# Reading an Antibody Interface, Swap by Swap: A DUF427 Domain Target

## The target and its site

The target is a DUF427 domain-containing protein from Rhodospirillales, and the binder is an antibody Fv, made of a VH and a VL chain. Residues are numbered sequentially along each chain as shown, not by an antibody numbering scheme.

Target sequence: MTDESHRAEISMAGEPYVAKVAGVTVARSDRAMVLEEVYGEKSYPPVIYFPREDVAAESLQPTDHHSHCPIKGDASYFTVKADGEALENAAWTYPQPLPQAAAVKGYVAFYPDKVIVERA

Starting design, both chains: VH: QVQLQQSGDDLVKPGASVKLSCKASGYRFEYSLMDWIKQRPGQGLEWIGRIYPYSRNTYYNEIFKGKATLTVDISSSTAYIQLSSLSSEDSAVYFCARLDLQPRSLNYWGQGTSVTVSS VL: DIQMTQSPASLSASVGETVTITCRTSGDISNLLAWYQQKQGKSPQLLVYNTNNLADGVPSRFSGSGSVTQYTLKISSLQPEDFGNYYCQHGSDFSFTFGGGTKVEIK

Predicted complex (target, then binder):
Amino acid sequence: MTDESHRAEISMAGEPYVAKVAGVTVARSDRAMVLEEVYGEKSYPPVIYFPREDVAAESLQPTDHHSHCPIKGDASYFTVKADGEALENAAWTYPQPLPQAAAVKGYVAFYPDKVIVERA
Amino acid sequence: QVQLQQSGDDLVKPGASVKLSCKASGYRFEYSLMDWIKQRPGQGLEWIGRIYPYSRNTYYNEIFKGKATLTVDISSSTAYIQLSSLSSEDSAVYFCARLDLQPRSLNYWGQGTSVTVSS
Amino acid sequence: DIQMTQSPASLSASVGETVTITCRTSGDISNLLAWYQQKQGKSPQLLVYNTNNLADGVPSRFSGSGSVTQYTLKISSLQPEDFGNYYCQHGSDFSFTFGGGTKVEIK
Repeated sequence: MTDESHRAEISMAGEPYVAKVAGVTVARSDRAMVLEEVYGEKSYPPVIYFPREDVAAESLQPTDHHSHCPIKGDASYFTVKADGEALENAAWTYPQPLPQAAAVKGYVAFYPDKVIVERA
Repeated sequence: QVQLQQSGDDLVKPGASVKLSCKASGYRFEYSLMDWIKQRPGQGLEWIGRIYPYSRNTYYNEIFKGKATLTVDISSSTAYIQLSSLSSEDSAVYFCARLDLQPRSLNYWGQGTSVTVSS
Repeated sequence: DIQMTQSPASLSASVGETVTITCRTSGDISNLLAWYQQKQGKSPQLLVYNTNNLADGVPSRFSGSGSVTQYTLKISSLQPEDFGNYYCQHGSDFSFTFGGGTKVEIK
């Protein structure tokens, strides 16, 4: 890959977002960020990042799972718990992101195919 | 539980087209990327392309442009691949596979559909 | 485009042996490498992602390692159900590329 063709583009969502598990709100924010991972003219679907303080702390259980992105850095993961449901490794955060992802340092993102993430 | 159920095997004539299906369950279909992979008999895996059901945006391996067309039907949680102008080189097993958002890996695969082009 | 060379193309081993499969890339893929197992007549199954993370349900006798341009899958104490084909795959760009595969056969 080339450095200029693989990048993270981050912007404010500009509207409120909510994350829900089994009908229970686990995050709600007016300050969510949208991260789009771009490869030249192509991009992956945008991902919604919630400020950590806008996520219900009791809903997040840290795990030993980790992953690496060459432009975002090392991700740490959480099991998401709500209403008797436990979705293993269904959320992640970048505690020490690389420069392109600095705007979402410590923010929490959820897998949209496991957690309902939508405008409030 | 995530499942990808593919349509049954096909025997087709050269020059025809075929449309294969991949029905998803156990997750929110429209918010997860779907990839298609080809495997000729006794050969390795070839990535065909990717579709994001929410936007219908498609991305193709260059060698499959003009050969494969990826589509979805959100209401039935089904992804499709249409293969056109079939020849013997298109005889293969075709897999659908869900692309994990983070990390980027193909973590669930359909059982595959065998297409045999007669001649 | 980052090319991948997977070796060996085939190997024979007895139950209980340790085997190693290697993938080399033409450029740095920043540890964004996965390994898949495919048994005869079945679909591929994810074994390892991000070089060294085991997928759910994968036995601990499988391990991945490597960095930059050289990556390795190790199968310790080979079991009868481990015979089959193995593929590496990089996801360091938008397009996916699979290695040529390694057939692991019973000796």

All the structures and outcomes below were computed; none was measured in a laboratory.

The target's site combines strands and loops. It is rich in aromatic residues (Y39, Y44, Y77, W92, Y94, Y111) and prolines (P45, P70, P112). Charges are scattered among them: acidic E37 and D113, basic K42 and K72. A binder therefore has greasy, flat surfaces to cover and a few charges to answer.

In the starting model, VH lay over Y44, P45 and the Y111–D113 loop, with R98 and R28 near D113 and R104 paired with E37. VL covered Y39, K42, S43 and Y44, mostly through F94, and reached P70 and H65 with its other loops. Each trial below changed the running best, which at first was this starting design.

## Trial 1: VL F94I

F94 sits in CDR-L3, where its ring lay against target residues Y39, K42, S43 and Y44. The swap put isoleucine there, still greasy but smaller and not aromatic. It was predicted to weaken binding greatly, and the running best stayed as it was. The model could not place the variant reliably on the target, so its new contacts cannot be read. One possible reason is that isoleucine covered less of this patch than the ring did.

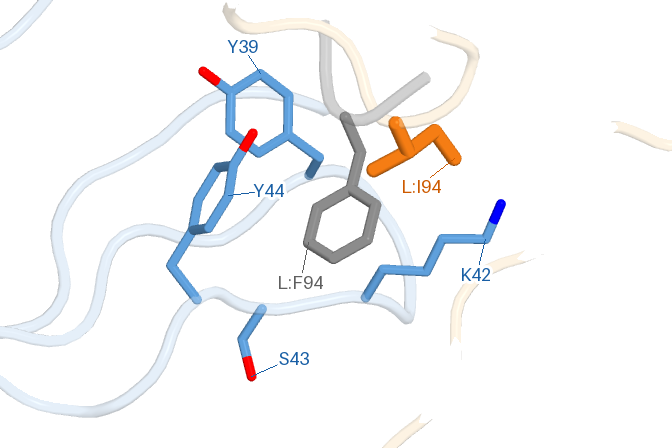
VL F94I near target residues Y39, K42, S43 and Y44, with the old side chain in gray, the new one in orange and the target in blue; the variant is laid onto the earlier design's pose. Each close-up shows one of several predicted models, with close polar atoms joined by dashes; some don't hold up in repeat predictions, and the text doesn't count them.

## Trial 2: VH Y27N / VL F94R

Y27, in CDR-H1, rested against the target's D113, while VL F94 covered the same four residues as before. Asparagine replaced the first and arginine the second. Together the swaps made a far poorer predicted binder, and neither was kept. The binder settled in a different pose: N27 came only lightly near M12, while R94 formed a salt bridge with E36 and lay against V38, but also sat close to R7. Repulsion between those two positive charges may have contributed. The trial cannot say which swap did the harm.

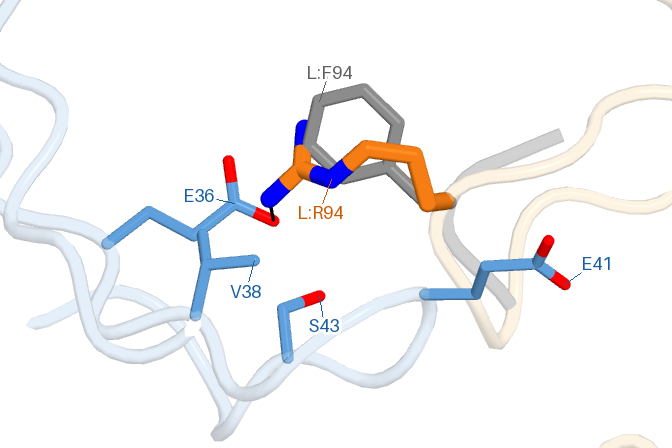
VL F94R near target residues E36, V38, E41 and S43, with the old binder laid onto the new pose.

## Trial 3: VL L32I

L32, in CDR-L1, was in contact with the target's P70. Isoleucine has the same size and greasiness but branches closer to the backbone. The swap was nonetheless predicted to diminish binding severely, so L32 stayed. I32 touched H6 instead of P70, and VH L101 lost its contact with Y111. A difference in side-chain shape may have moved the contact, but these changes alone do not explain so large a drop.

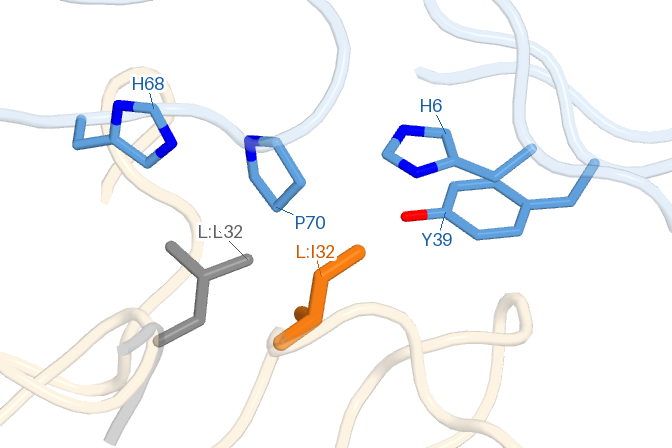
VL L32I near target residues H6, Y39, H68 and P70.

## Trial 4: VH D100G

D100 lies in CDR-H3 and made only slight contact with the target's Y111. Glycine removed its side chain and its negative charge. This was predicted to be very harmful, and the running best did not change. No dependable placement emerged for the variant, so there are no new contacts to interpret. Glycine is flexible, and a looser CDR-H3 is one possible reason.

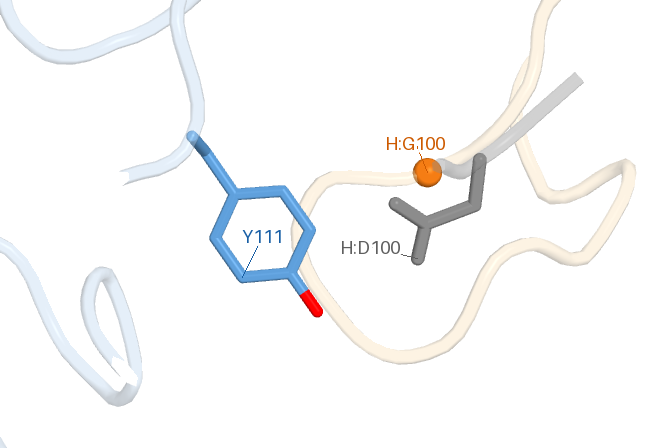
VH D100G near target residue Y111, with the variant laid onto the earlier design's pose.

## Trial 5: VL D93L

D93, next to F94 in CDR-L3, lay against the target's Y39. Leucine exchanged an acidic side chain for a greasy one of similar length. Predicted binding was much weaker, and D93 was retained. Once again the model gave no trustworthy position for the variant. The loss of charge and polarity may matter here, though the contacts cannot confirm it.

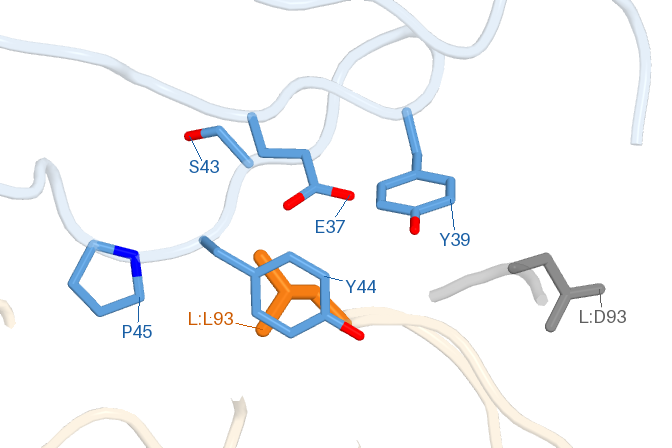
VL D93L near target residues E37, Y39, S43, Y44 and P45, with the variant laid onto the earlier design's pose.

## Trial 6: VL Y49F / F94N

Y49 is a framework residue that hydrogen-bonded to the target's H65; F94 still covered Y39, K42, S43 and Y44. Phenylalanine kept the ring at 49 but lost the hydroxyl, and asparagine put a small polar group at 94. The pair was predicted to be very harmful and was dropped. The variant's pose was too uncertain to read. Phenylalanine's side chain cannot hydrogen-bond and asparagine has no ring, so either loss could be to blame.

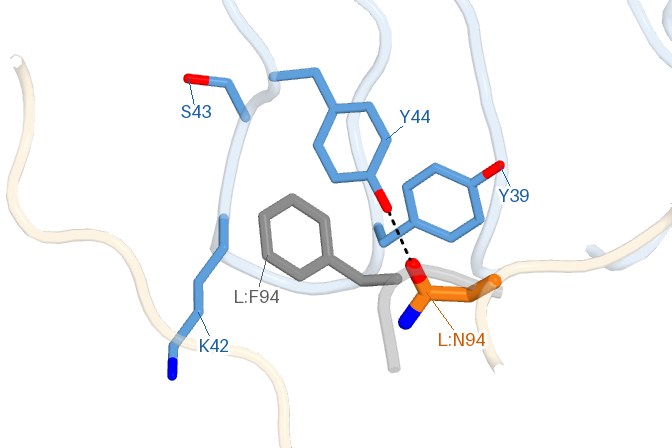
VL F94N near target residues Y39, K42, S43 and Y44.

## Trial 7: VL S92Y

S92, also in CDR-L3, only grazed the target's Y39. Tyrosine is far larger and brings both a ring and a hydroxyl. The swap was predicted to strengthen binding, so Y92 was carried forward into a new running best. Y92 itself still only grazed Y39. The changes were elsewhere: VH P103 now met S67, VL Y49 hydrogen-bonded to the backbone of H66, and VH Q102 exchanged its side-chain hydrogen bond to Y77 for one from its backbone. The gain may therefore have come through neighboring residues, but the contacts at 92 do not explain it.

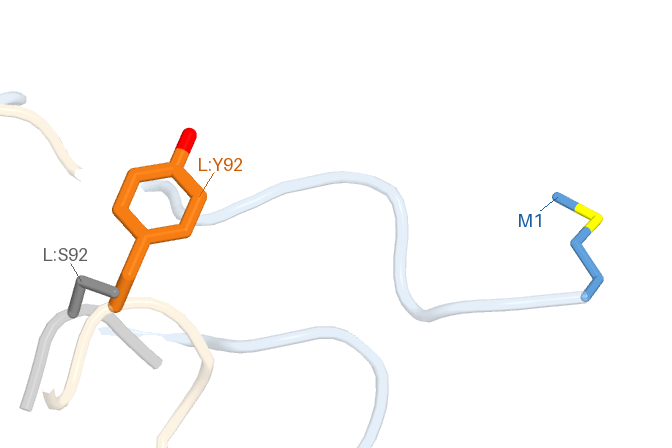
VL S92Y near target residue M1.

## Trial 8: VL F94I, with Y92 in place

The swap from the first trial returned, now beside Y92. F94 was still lying against the target's Y39, K42, S43 and Y44. The result was again a far poorer predicted binder, and F94 was kept. This time the contacts could be read: I94 held on to Y39 and K42 but lost S43 and Y44. That fits the idea that a smaller side chain covered less of the patch.

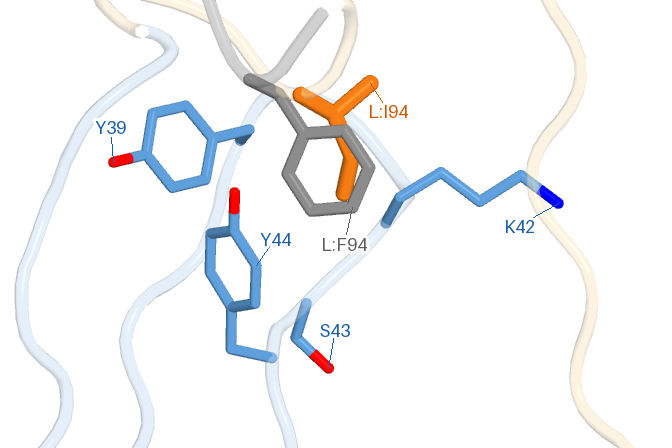
VL F94I near target residues Y39, K42, S43 and Y44, in the design carrying Y92.

## Trial 9: VH L33E / P103D

L33, in CDR-H1, lay against the target's Y44 and P45. P103, in CDR-H3, touched S67. Both became acidic. Together they were predicted to boost binding, and both were carried forward. E33 kept only P45, and D103 had no lasting contact with the target. Around them, VH D100 now lay against Y111, VH Q102 regained its side-chain hydrogen bond to Y77, and VL D93 met Y39. In exchange, Q102's backbone bonds to Y77 and Y111 and Y49's bond to H66 disappeared. The benefit may be indirect, and it cannot be assigned to either swap.

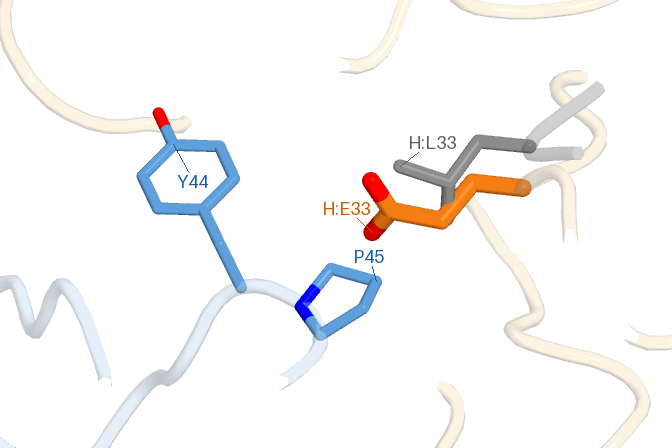
VH L33E near target residues Y44 and P45.

## Trial 10: VL F94I, with E33 and D103 in place

The same swap was tried on the new running best, where F94 covered the target's Y39, K42, S43 and Y44 as before. Here it was predicted to be harmless: binding was about the same, and the running best kept F94. I94 reached all four of those residues and V38 too. VH L99 also gained Y44, VH L101 gained W92, and VL Y92 gained Y39. Isoleucine may be tolerated when it can still cover the whole patch, so the cost of this swap depended on the rest of the design.

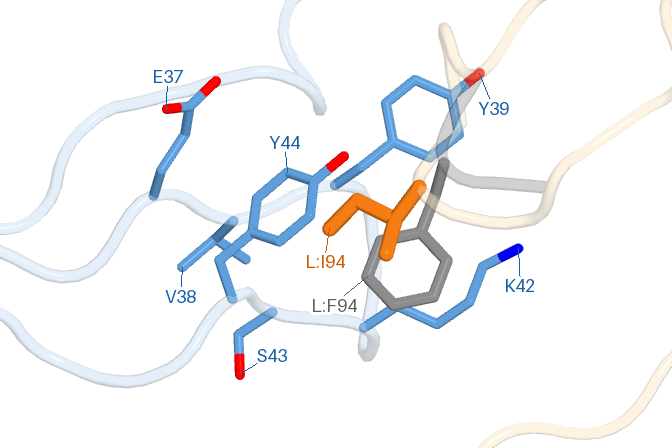
VL F94I near target residues E37, V38, Y39, K42, S43 and Y44, in the design carrying E33 and D103.

## Trial 11: VH Y59H / R104S

Y59, in CDR-H2, lay against the target's K42 and hydrogen-bonded to S43, both to its side chain and to its backbone. R104, in CDR-H3, formed a salt bridge with E37 and touched Y44. Histidine and serine took their places. The pair was a poorer predicted binder, and neither swap was kept. H59 kept K42 but lost S43; S104 only brushed Y44 and had no link to E37. VH L101 moved from Y111 and P112 to Y44, while VL Y49 and N50 gained hydrogen bonds to the backbones of H66 and H68. Serine is short and uncharged, so the lost salt bridge is a likely factor, but the two swaps were not separated.

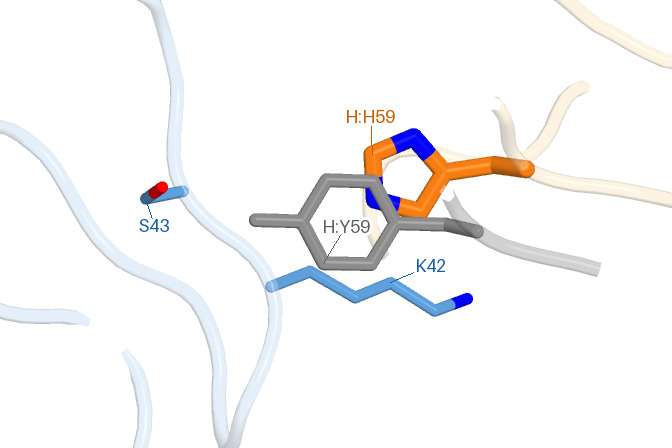
VH Y59H near target residues K42 and S43.

## Trial 12: VH R104H

This trial changed R104 alone, starting from its salt bridge with the target's E37 and its contact with Y44. Histidine is shorter, with a flat aromatic ring that can still hydrogen-bond. The swap was predicted to be helpful, and H104 was carried forward. It hydrogen-bonded to E37 and stayed against Y44. In VL, N31 took over from S30 at P70, and L32 gained H6 and I71. Histidine may suit this spot because it combines a polar link to E37 with a ring beside Y44.

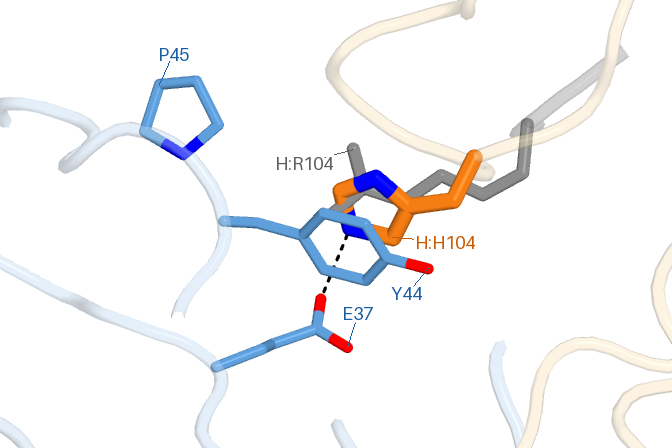
VH R104H near target residues E37, Y44 and P45.

## Trial 13: VL Y49R

By now Y49 lay against the target's S67. Arginine replaced its ring with a long, flexible, positively charged chain. Binding was predicted to weaken, and Y49 stayed. R49 made only passing contact with H65 and S67, and VL N53 lost S67. Arginine seems to have found no acidic partner here to repay the loss of the ring.

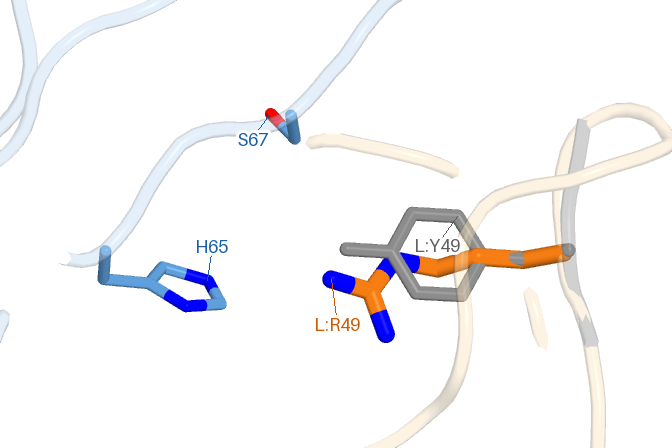
VL Y49R near target residues H65 and S67.

## Trial 14: VH H104M / VL N31M

H104 hydrogen-bonded to the target's E37 and touched Y44, while N31, in CDR-L1, lay against P70. Both became methionine, which is greasy and flexible. The pair was predicted to diminish binding severely, and neither swap was kept. The variant had no reliable pose. Methionine could not replace the hydrogen bond to E37, which may be part of the cause, but the swap at 31 cannot be excluded.

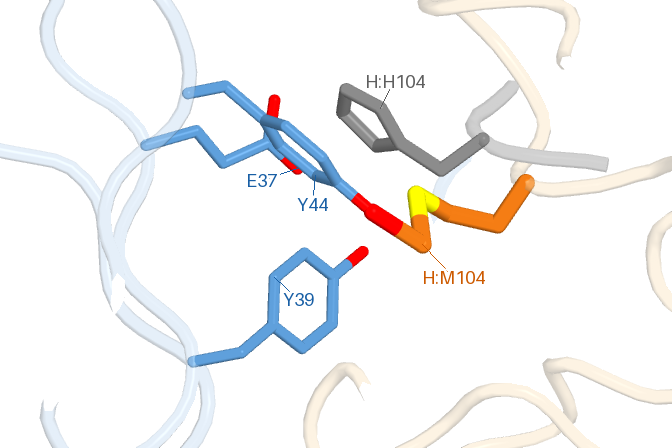
VH H104M near target residues E37, Y39 and Y44.

## Trial 15: VH R50L

R50, in CDR-H2, came only marginally close to the target's Y44. Leucine removed its positive charge. Despite that slight contact, the swap was predicted to be very harmful, and R50 remained. L50 had no stable contact, and the pose shifted. VH E33 lost P45, L101 lost Y111 and Q102 lost its hydrogen bond to K72, while VL Y49 gained one to H65. The arginine's charge may matter indirectly, by supporting its neighbors.

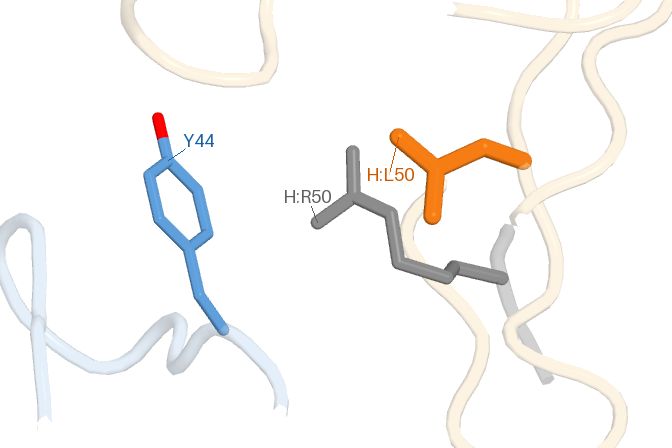
VH R50L near target residue Y44.

## Trial 16: VH E33Y

E33 lay against the target's P45. Tyrosine offered a large ring in place of a charge. It was a poorer predicted binder, so E33 was kept. Y33 did touch both Y44 and P45, but VH Y59 lost its hydrogen bond to the backbone of S43, and H104 lost its bond to E37. The larger side chain may have disturbed these polar links, at a cost greater than the added contact was worth.

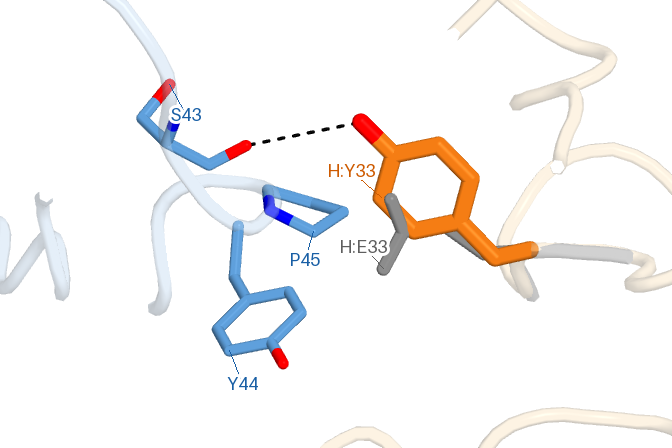
VH E33Y near target residues S43, Y44 and P45.

## Trial 17: VH Y52G / VL Y92H

Y52, in CDR-H2, lay against the target's P45. Y92 now touched S5, H6 and Y39, and hydrogen-bonded to the backbone of H6 through its side chain and to H6 through its own backbone. Glycine and histidine replaced them. The pair was predicted to weaken binding, and neither was kept. G52 had no stable contact; H92 kept Y39 and its backbone bond to H6 but lost the rest. VH R28 lost contacts with D113, and L101 lost Y111. Both new side chains are smaller, so lost coverage may explain the result, but the shares cannot be divided.

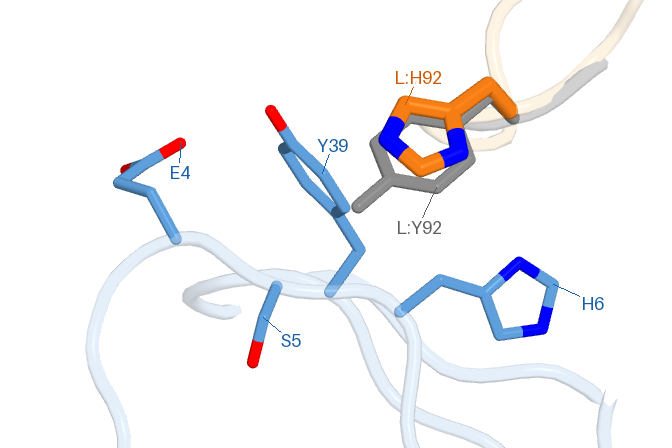
VL Y92H near target residues E4, S5, H6 and Y39.

## The overall best

The best design was the one reached with VH R104H. It carries VL S92Y and VH L33E, P103D and R104H, and is predicted to bind far more strongly than the starting design.

Final design, both chains: VH: QVQLQQSGDDLVKPGASVKLSCKASGYRFEYSEMDWIKQRPGQGLEWIGRIYPYSRNTYYNEIFKGKATLTVDISSSTAYIQLSSLSSEDSAVYFCARLDLQDHSLNYWGQGTSVTVSS VL: DIQMTQSPASLSASVGETVTITCRTSGDISNLLAWYQQKQGKSPQLLVYNTNNLADGVPSRFSGSGSVTQYTLKISSLQPEDFGNYYCQHGYDFSFTFGGGTKVEIK

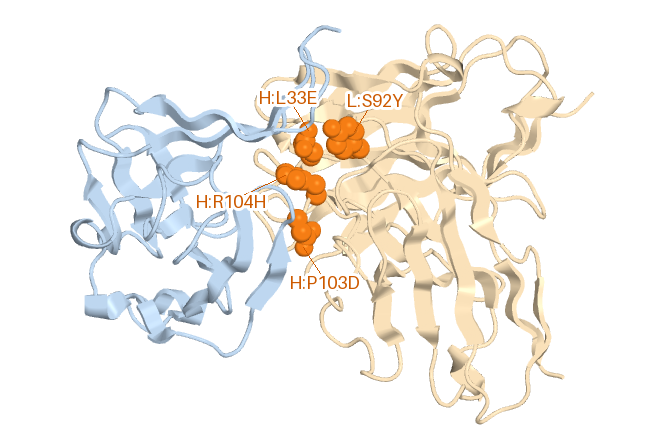
The whole final complex, with the target in pale blue, the binder in pale orange and the side chains that differ from the start as orange spheres.

## What this target wants from a binder

The predictions favor a broad side chain at VL 94, over the target's Y39–Y44 stretch. Phenylalanine served throughout; isoleucine was costly in two backgrounds and harmless in a third. Arginine and asparagine fared badly there, though always alongside another swap.

At VH 104, facing E37 and Y44, they favor histidine over arginine. Serine and methionine appeared only in losing pairs, so their own effects remain unsettled. At VL 92, near H6 and Y39, tyrosine beat serine; histidine was tried only in a pair.

At VH 33, beside P45, glutamate was better than tyrosine. Its advantage over leucine is less certain, because it arrived together with P103D.

Several positions favored what was already there: leucine at VL 32, aspartate at VL 93 and VH 100, tyrosine rather than arginine at VL 49, and arginine at VH 50. The last is a warning that a residue with little target contact can still matter. VH Y27, Y52 and Y59 were changed only in losing pairs, so keeping them is the cautious choice.

VH R98 and R28 meet the acidic D113 in the final model, and Q102 hydrogen-bonds among K72, Y77, W92 and Y94. None of the three was tested, so their value is inferred from contacts alone. Overall, the predictions advise against stripping side chains from the CDRs, placing positive charge where no acidic partner is near, and trading a polar link for bulk. Whether any of these designs truly binds remains unknown.